# Antibody Fv substitutions against bacterial thioredoxin

The target is bacterial thioredoxin.

Target sequence: MAVEYTDANFKEKVLDSEKLTMVDFWAEWCGPCRAIGPVVEELSKEYNGSVNIGKVNVDQNPQLSINYGITSIPAIIFVKGGKVVDKLVGAQPKSNFVKKIEALK

Starting Fv: VH: QVQLVQSGAEVKKPGASVKVSCKASGYTFDFLAMHWVRQAPGQGLEWMGRIELYSGSPKYAPRLQDRVTMTRDTSTSTVYMELSSLRSEDTAVYYCARDDDGSPDYWGQGTTVTVSS VL: DVVMTQSPLSLPVTLGQPASISCKSSQSLRTSIGKSLLNWFQQRPGQSPRRLIYWASKRASGVPDRFSGSGSGTDFTLKISRVEAEDVGVYYCMQSKYDPPTFGQGTRLEIK

This is the structural model for those sequences.
């Protein structure tokens, strides 16, 4: 299940993790975000135990949006070792997410 | 170029149903939702709902949710809107429009539905 | 539902003169990423609506620069710097932050 990342838990759940983490920045009003939401949920189940997969609601977590320069959504960042190692912007096919995960994990 | 081509005009009696189609081309038909908006003669625009094309999940305007059904067929790049239990006040032009971050950016040509006894 | 209130509802304008349409929202349309989700559409007689402005102030592709949008939060304005004959039609604002999305009543622009 995709984890809810927040301004409060992001350091513990993402930055301090040794695993690759995929983070989906989204909002309820964002049409393309709603389109990829099911893809993110599928991936969270498929990679359970090997890759952290979660979501940030930008309306509820403005500090994370500021910290990562999120001005357009959907935006997906990949974090490993406490650092952003890649990103995808915009709605993408599931296969593109899989390619990124496999290259980075 | 984005194109949304809708099915032709319909004349229906009260109590019947109508199903309007909207065929999309010129973009990838699996990421952007499709809105349906109607306009009664001489009136403004009324949002009816949208369908998420990836999941097939619809969201309906509360006022219409008991009578409207939206579906999509990804193999033909087509969305459908069905309105049941038609009334004379359902007489309107029905538009499909592609979603762009919640805002309809490209609109179909419209389908006139006339409900009369 | 979020109520969108336009004024004026009827706007006669002399060719070549500016026009201004107000739209007020019953709730703030501002987002945490710095955008206000207010949209403007033009509907020429007998045609489908056409998007003019999104995010309160961004012109859609192909829209002439005589059209501009401004405002944030609850108060928004569409301006036409010099009205041309082709600008005749009905203009709608629409909020896209809350479900259901809602439109203003429309403003009919006419050449006097």
């Amino acid at each position: 299940m995709a984890v809810e990342y927040t301004d409060a838990n992001f350091k513990e759940k993402v930055l301090d993790s040794e695993k690759l983490t995929m983070v989906d920045f989204w909002a309820e009003w964002c049409g393309p975000c709603r389109a990829i939401g099911p893809v993110v949920e599928e991936l969270s189940k498929e990679y359970n135990g090997s890759v952290n997969i979660g979501k940030v609601n930008v309306d509820q977590n403005p500090q994370l949006s500021i910290n990562y320069g999120i001005t357009s959504i959907p935006a997906i960042i990949f974090v490993k070792g406490g650092k952003v190692v890649d990103k995808l912007v915009g709605a993408q096919p599931k296969s593109n997410f899989v390619k990124k995960i496999e290259a980075l994990k | 170029q984005v194109q949304l081509v809708q099915s032709g005009a319909e004349v229906k009696k009260p109590g019947a149903s109508v199903k309007v189609s909207c065929k999309a081309s010129g973009y990838t038909f699996d990421f952007l939702a499709m809105h349906w908006v109607r306009q009664a003669p001489g009136q403004g625009l009324e949002w009816m709902g949208r369908i998420e094309l990836y999941s097939g999940s619809p969201k309906y305007a509360p006022r219409l949710q008991d009578r409207v059904t939206m579906t999509r067929d990804t193999s033909t790049s087509t969305v459908y809107m069905e309105l049941s239990s038609l009334r004379s006040e359902d007489t309107a032009v029905y538009y499909c429009a592609r979603d762009d971050d919640g805002s309809p950016d490209y609109w179909g040509q419209g389908t006139t539905v006339t409900v009369s006894s | 539902d979020v109520v969108m209130t336009q004024s004026p509802l009827s706007l006669p304008v002399t060719l070549g003169q500016p026009a201004s349409i107000s739209c007020k929202s019953s709730q703030s349309l501002r987002t945490s990423i710095g955008k206000s989700l207010l949209n403007w559409f033009q509907q020429r007689p007998g045609q489908s609506p056409r998007r003019l402005i999104y995010w309160a102030s961004k012109r859609a592709s192909g829209v002439p620069d005589r059209f501009s949008g401004s405002g944030s939060g609850t108060d928004f304005t569409l301006k036409i710097s010099r009205v041309e004959a082709e600008d005749v039609g009905v203009y709608y604002c629409m909020q896209s932050k809350y479900d259901p999305p809602t439109f203003g009543q429309g403003t009919r622009l006419e050449i006097k």

All structures and outcomes described here are predictions from a structural model, and none has been measured.

## E to Q at position H:52

According to the prediction, the variant with E to Q at position H:52 binds the target worse than the starting design, which remains the reference. (H: and L: mark the antibody's heavy and light chains, target residues have no prefix, and each chain is numbered sequentially.) In CDR-H2, H:E52 forms a salt bridge with the target's helical R34. Glutamine has a similar shape but no charge, and the model cannot place this variant with confidence, which suggests that the charge matters.

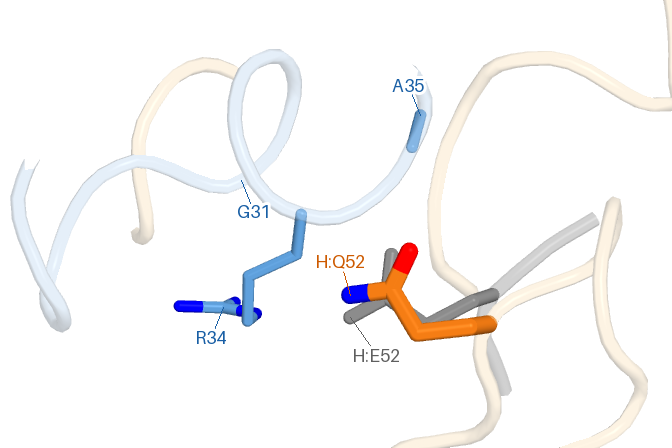
E to Q at position H:52 is shown near G31, R34 and A35, with the old side chain gray, the new one orange and target residues blue. Dashes in these pictures mark polar contacts in a single prediction; a bond that most other predictions lack is treated as absent in the text.

## R to Q at position H:50

When introduced into this binder, R to Q at position H:50 is predicted to impair binding. H:R50, in CDR-H2, lies against R34 despite their shared positive charge. Glutamine removes the potential repulsion, yet no reliable complex emerges. Arginine may contribute more through contact than it costs in charge, and it is kept.

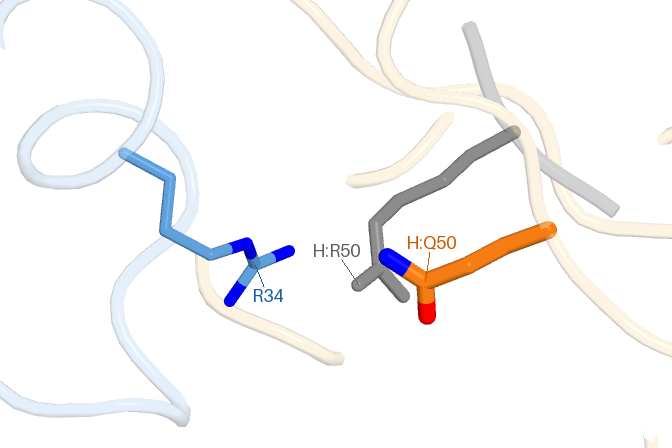
R to Q at position H:50 is shown with target R34.

## L to K at position L:37

The L to K change at position L:37 seems to hurt predicted binding. L:L37, in CDR-L1, rests against W29 in a target loop, whereas lysine leaves the binding mode uncertain. A charged group is probably a poor replacement for a hydrocarbon surface beside the indole ring. Leucine stays.

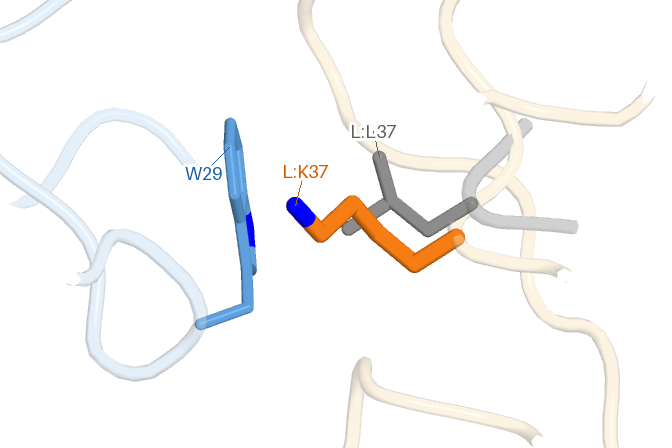
L to K at position L:37 is shown with target W29.

## T to A at position L:31

The variant with T to A at position L:31 is predicted to bind worse than the reference and is set aside. L:T31 is another CDR-L1 partner of W29. Alanine lacks its hydroxyl and branching methyl group and gives no dependable structure for the complex, perhaps because too little side chain remains to meet the ring.

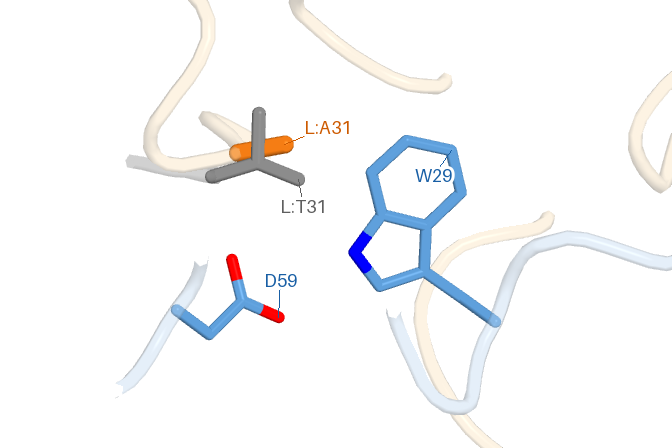
T to A at position L:31 is shown with target W29 and D59.

## F to S at position H:31

In this binder, F to S at position H:31 has no appreciable effect on computed binding. The CDR-H1 phenylalanine touches A91 in a target loop, while serine makes no lasting contact. This nonpolar interaction therefore appears dispensable, although nothing is gained by removing it and the reference retains H:F31.

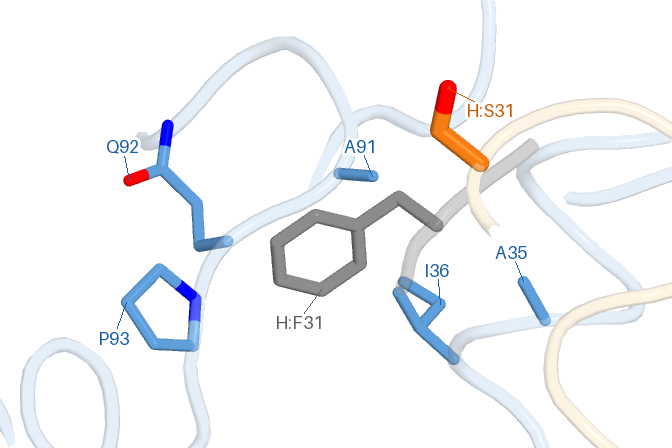
F to S at position H:31 is shown with target residues including A35, A91 and P93.

## Y to L at position H:54

The Y to L change at position H:54 seems to do little to predicted binding. Tyrosine at this CDR-H2 site lies against P38 and V39, and leucine meets A35 instead. One nonpolar contact may compensate for the other, or neither may contribute much. The reference is unchanged.

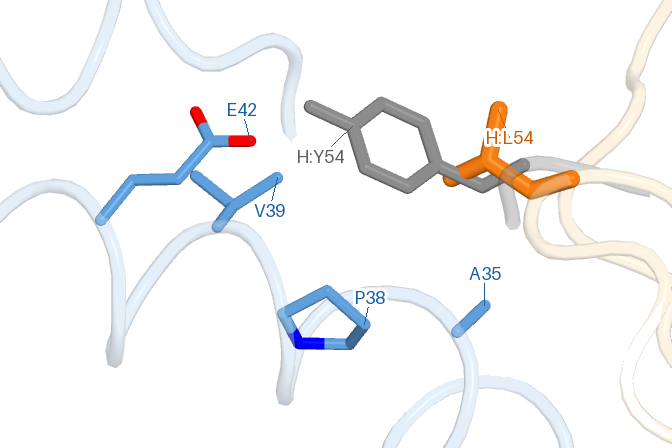
Y to L at position H:54 is shown with target A35, P38, V39 and E42.

## T to W at position L:31

In the model, the variant with T to W at position L:31 binds worse than the reference. Threonine's contact with W29 gives way to a poorly defined complex. Since both a smaller and a much larger residue lose ground, the site may need threonine's particular size, branching or hydroxyl group. L:T31 is retained.

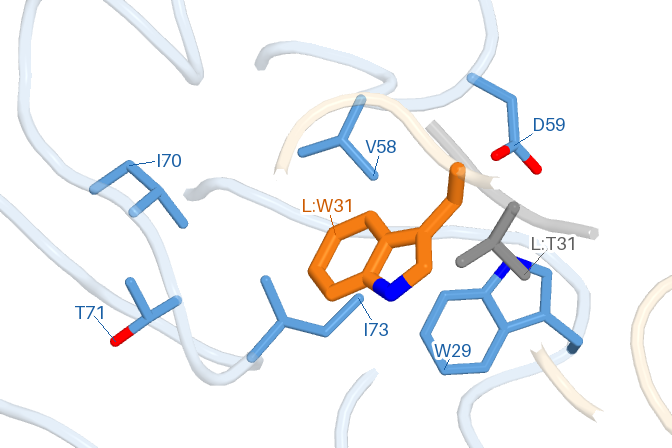
T to W at position L:31 is shown with target residues including W29, V58 and I73.

## Y to T at position L:98

Introducing Y to T at position L:98 leaves predicted binding about the same. Neither residue at this CDR-L3 position makes a persistent contact with thioredoxin, which plausibly explains why the aromatic ring is not missed. The substitution is not carried forward.

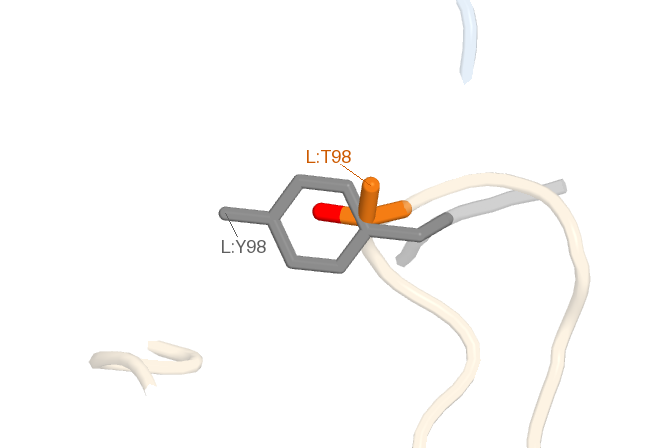
Y to T at position L:98 is shown with no target residue near enough to be drawn.

## K to V at position L:97

The K to V change at position L:97 appears to hurt modelled binding, so lysine stays. In CDR-L3, L:K97 only grazes W29, yet the valine variant has no convincing placement on the target. So slight a contact does not explain the loss, and an indirect effect on loop shape is only a possibility.

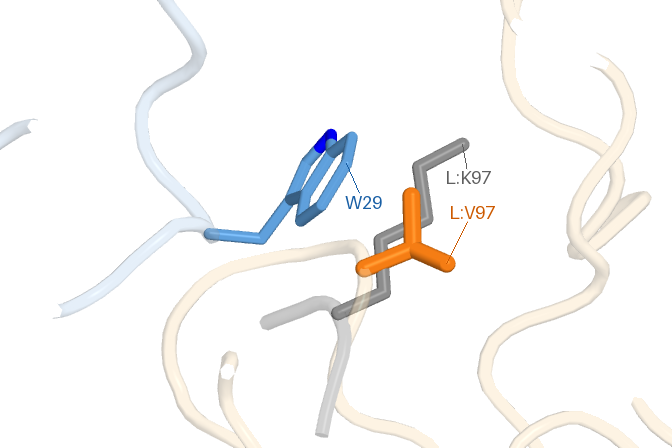
K to V at position L:97 is shown with target W29.

## S to G at position L:32

According to the prediction, the variant with S to G at position L:32 binds far better than the reference. Serine at this CDR-L1 site hydrogen-bonds to the backbone of V58 and touches P62. Glycine replaces these contacts with a hydrogen bond from its own backbone to D59.

A likely reading is that removing the side chain lets the antibody's main chain settle more favorably against the target loop carrying V58 and D59. This variant becomes the reference.

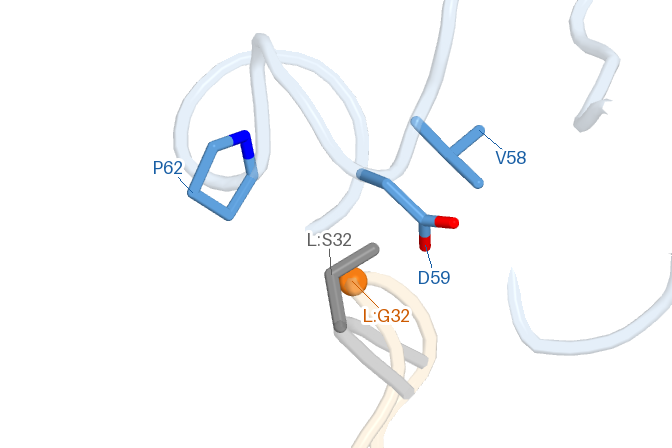
S to G at position L:32 is shown with target V58, D59 and P62.

## I to F at position L:33

When introduced into the new reference, I to F at position L:33 is predicted to impair binding severely. L:I33, in CDR-L1, nestles among W29, V58, I70, T71 and I73, a largely nonpolar patch formed by target loops. Phenylalanine is also hydrophobic, but yields no trustworthy complex. Its larger, flat ring probably cannot fit a space that suits a branched aliphatic chain. Isoleucine is kept.

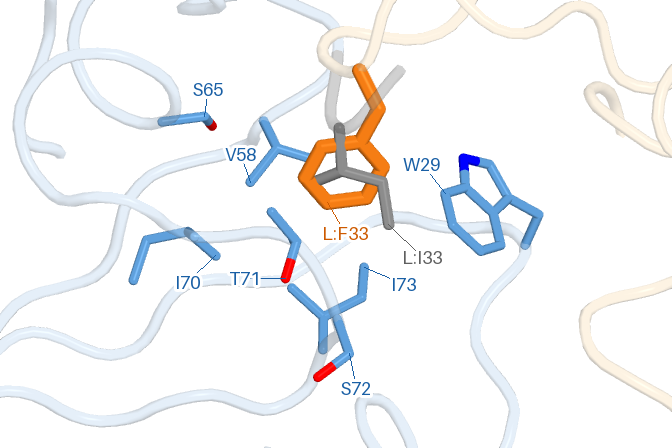
I to F at position L:33 is shown with target residues including W29, V58, I70, T71 and I73.

## G to P at position L:32

The G to P change at position L:32 seems to hurt predicted binding, and glycine stays. Proline touches P62 but gives up the backbone hydrogen bond to D59. Elsewhere, H:Y54 gains contact with P38, while H:F31 loses A91 and L:I33 loses V58. Proline has no amide hydrogen and restricts the backbone, which could account for both the missing bond and the wider shift.

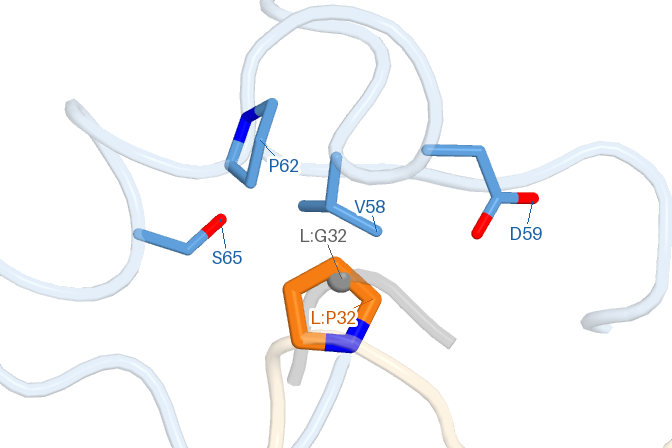
G to P at position L:32 is shown with target V58, D59, P62 and S65.

## G to R at position L:32

The variant with G to R at position L:32 is predicted to bind far worse than the reference and is dropped. Arginine could in principle pair with D59, the partner of glycine's backbone, but the model finds no secure arrangement. The room needed for a long side chain probably outweighs any attraction between the charges.

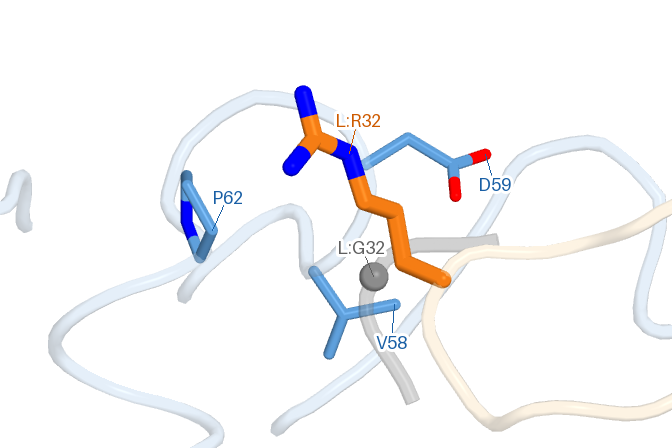
G to R at position L:32 is shown with target V58, D59 and P62.

## G to T at position L:32

Placed in this binder, G to T at position L:32 greatly impairs computed binding. The complex in which glycine bonds to D59 is no longer confidently reproduced. Serine, proline, arginine and threonine differ widely in chemistry and all fare worse than glycine, suggesting that the advantage lies in having no side chain. L:G32 remains.

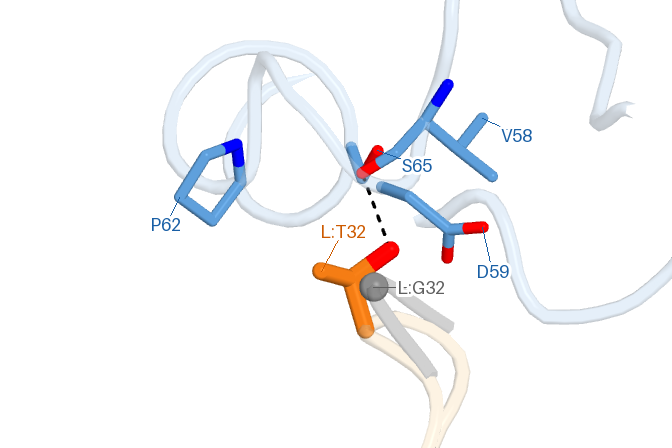
G to T at position L:32 is shown with target V58, D59, P62 and S65.

## K to S at position L:35

The K to S change at position L:35 seems to make no real difference to predicted binding. This CDR-L1 lysine hydrogen-bonds to the T71 backbone in the starting design, but only brushes T71 in the current reference. Serine makes no sustained contact, and apparently there is little to lose. The reference keeps lysine.

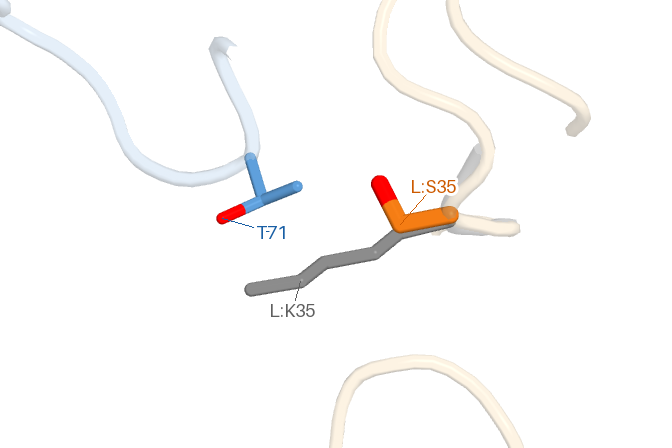
K to S at position L:35 is shown with target T71.

## R to I at position H:50

By the model's estimate, the variant with R to I at position H:50 binds worse than the reference. Isoleucine does not maintain arginine's contact with R34, and H:F31 also loses A91. With both polar and nonpolar replacements unfavorable, arginine's reach, or its support of neighboring antibody residues, may matter more than the like charge nearby. H:R50 stays.

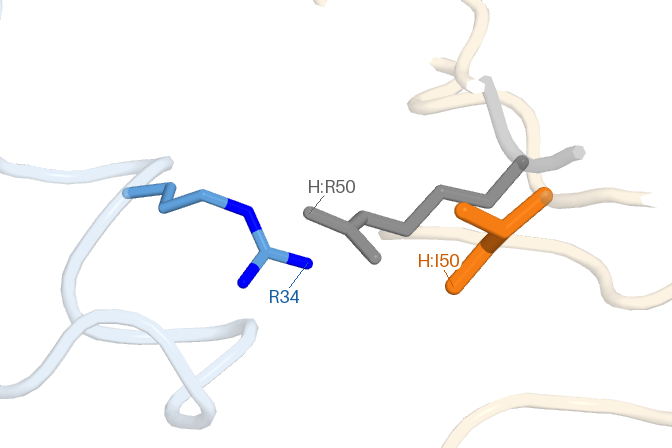
R to I at position H:50 is shown with target R34.

## Y to Q at position H:54

When introduced into this binder, Y to Q at position H:54 is predicted to improve binding. In the reference, tyrosine makes only glancing contact with A35 and V39, and glutamine merely skims A35. These contacts do not explain the gain, though a flexible polar residue may suit the edge of the interface better than an underused ring. The variant, carrying L:G32 and H:Q54, becomes the reference.

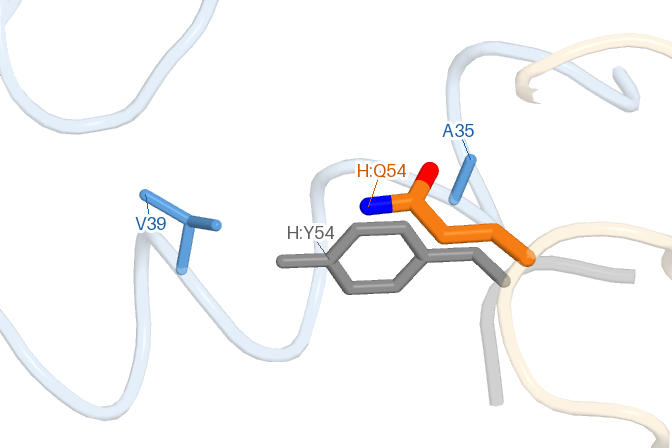
Y to Q at position H:54 is shown with target A35 and V39.

## E to D at position H:52

The E to D change at position H:52 seems to help predicted binding. Aspartate preserves the salt bridge with R34 using a side chain shorter by one methylene group, and L:W55 in CDR-L2 gains contact with W29. The shorter link may let the Fv seat itself more favorably. Together with the loss seen for glutamine, this suggests that the charge secures the interaction while length tunes its geometry. The substitution is kept.

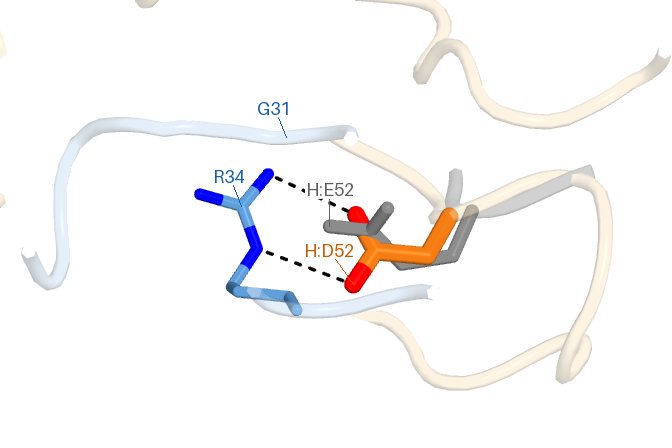
E to D at position H:52 is shown with target G31 and R34.

## The resulting design

The best design combines S to G at position L:32, Y to Q at position H:54 and E to D at position H:52. It is predicted to bind far better than the starting Fv, and its interface is modelled with confidence.

Final Fv: VH: QVQLVQSGAEVKKPGASVKVSCKASGYTFDFLAMHWVRQAPGQGLEWMGRIDLQSGSPKYAPRLQDRVTMTRDTSTSTVYMELSSLRSEDTAVYYCARDDDGSPDYWGQGTTVTVSS VL: DVVMTQSPLSLPVTLGQPASISCKSSQSLRTGIGKSLLNWFQQRPGQSPRRLIYWASKRASGVPDRFSGSGSGTDFTLKISRVEAEDVGVYYCMQSKYDPPTFGQGTRLEIK

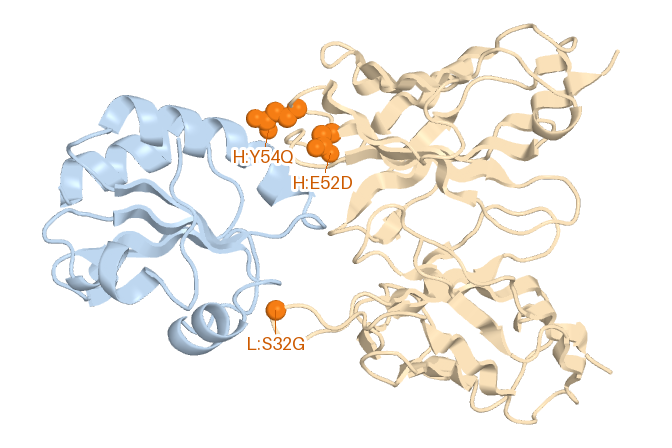
The final complex is shown with thioredoxin pale blue, the Fv pale orange and the side chains that differ from the start as orange spheres.

## What this thioredoxin wants from a binder

The predictions favor a closely fitted, mostly nonpolar surface around the target's W29. L:T31, L:I33, L:L37 and L:W55 all meet this residue. From CDR-H3, H:D101 lies against it and H:G102 forms a hydrogen bond between the two backbones, although no variant tests these positions or L:55. The preferred residues are a compact threonine at L:31, a branched aliphatic isoleucine at L:33, which also reaches V58, I70 and T71, and a hydrophobic leucine at L:37. At L:32 the model strongly favors glycine, whose backbone bonds to D59.

At the target's R34, the predictions favor an acid at H:52, with aspartate ahead of glutamate, and arginine at H:50 despite its like charge. Nearby, glutamine is preferred at H:54. Positions H:31, L:35 and L:98 each tolerate the small polar replacement tried.

The changes to avoid, on these predictions, are any side chain at L:32, aromatic bulk at L:31 or L:33, trimming L:31 to alanine, a positive charge at L:37, and neutral replacements at H:50 or H:52. Valine at L:97 is also disfavored, a reminder that a residue with little target contact is not necessarily free to change.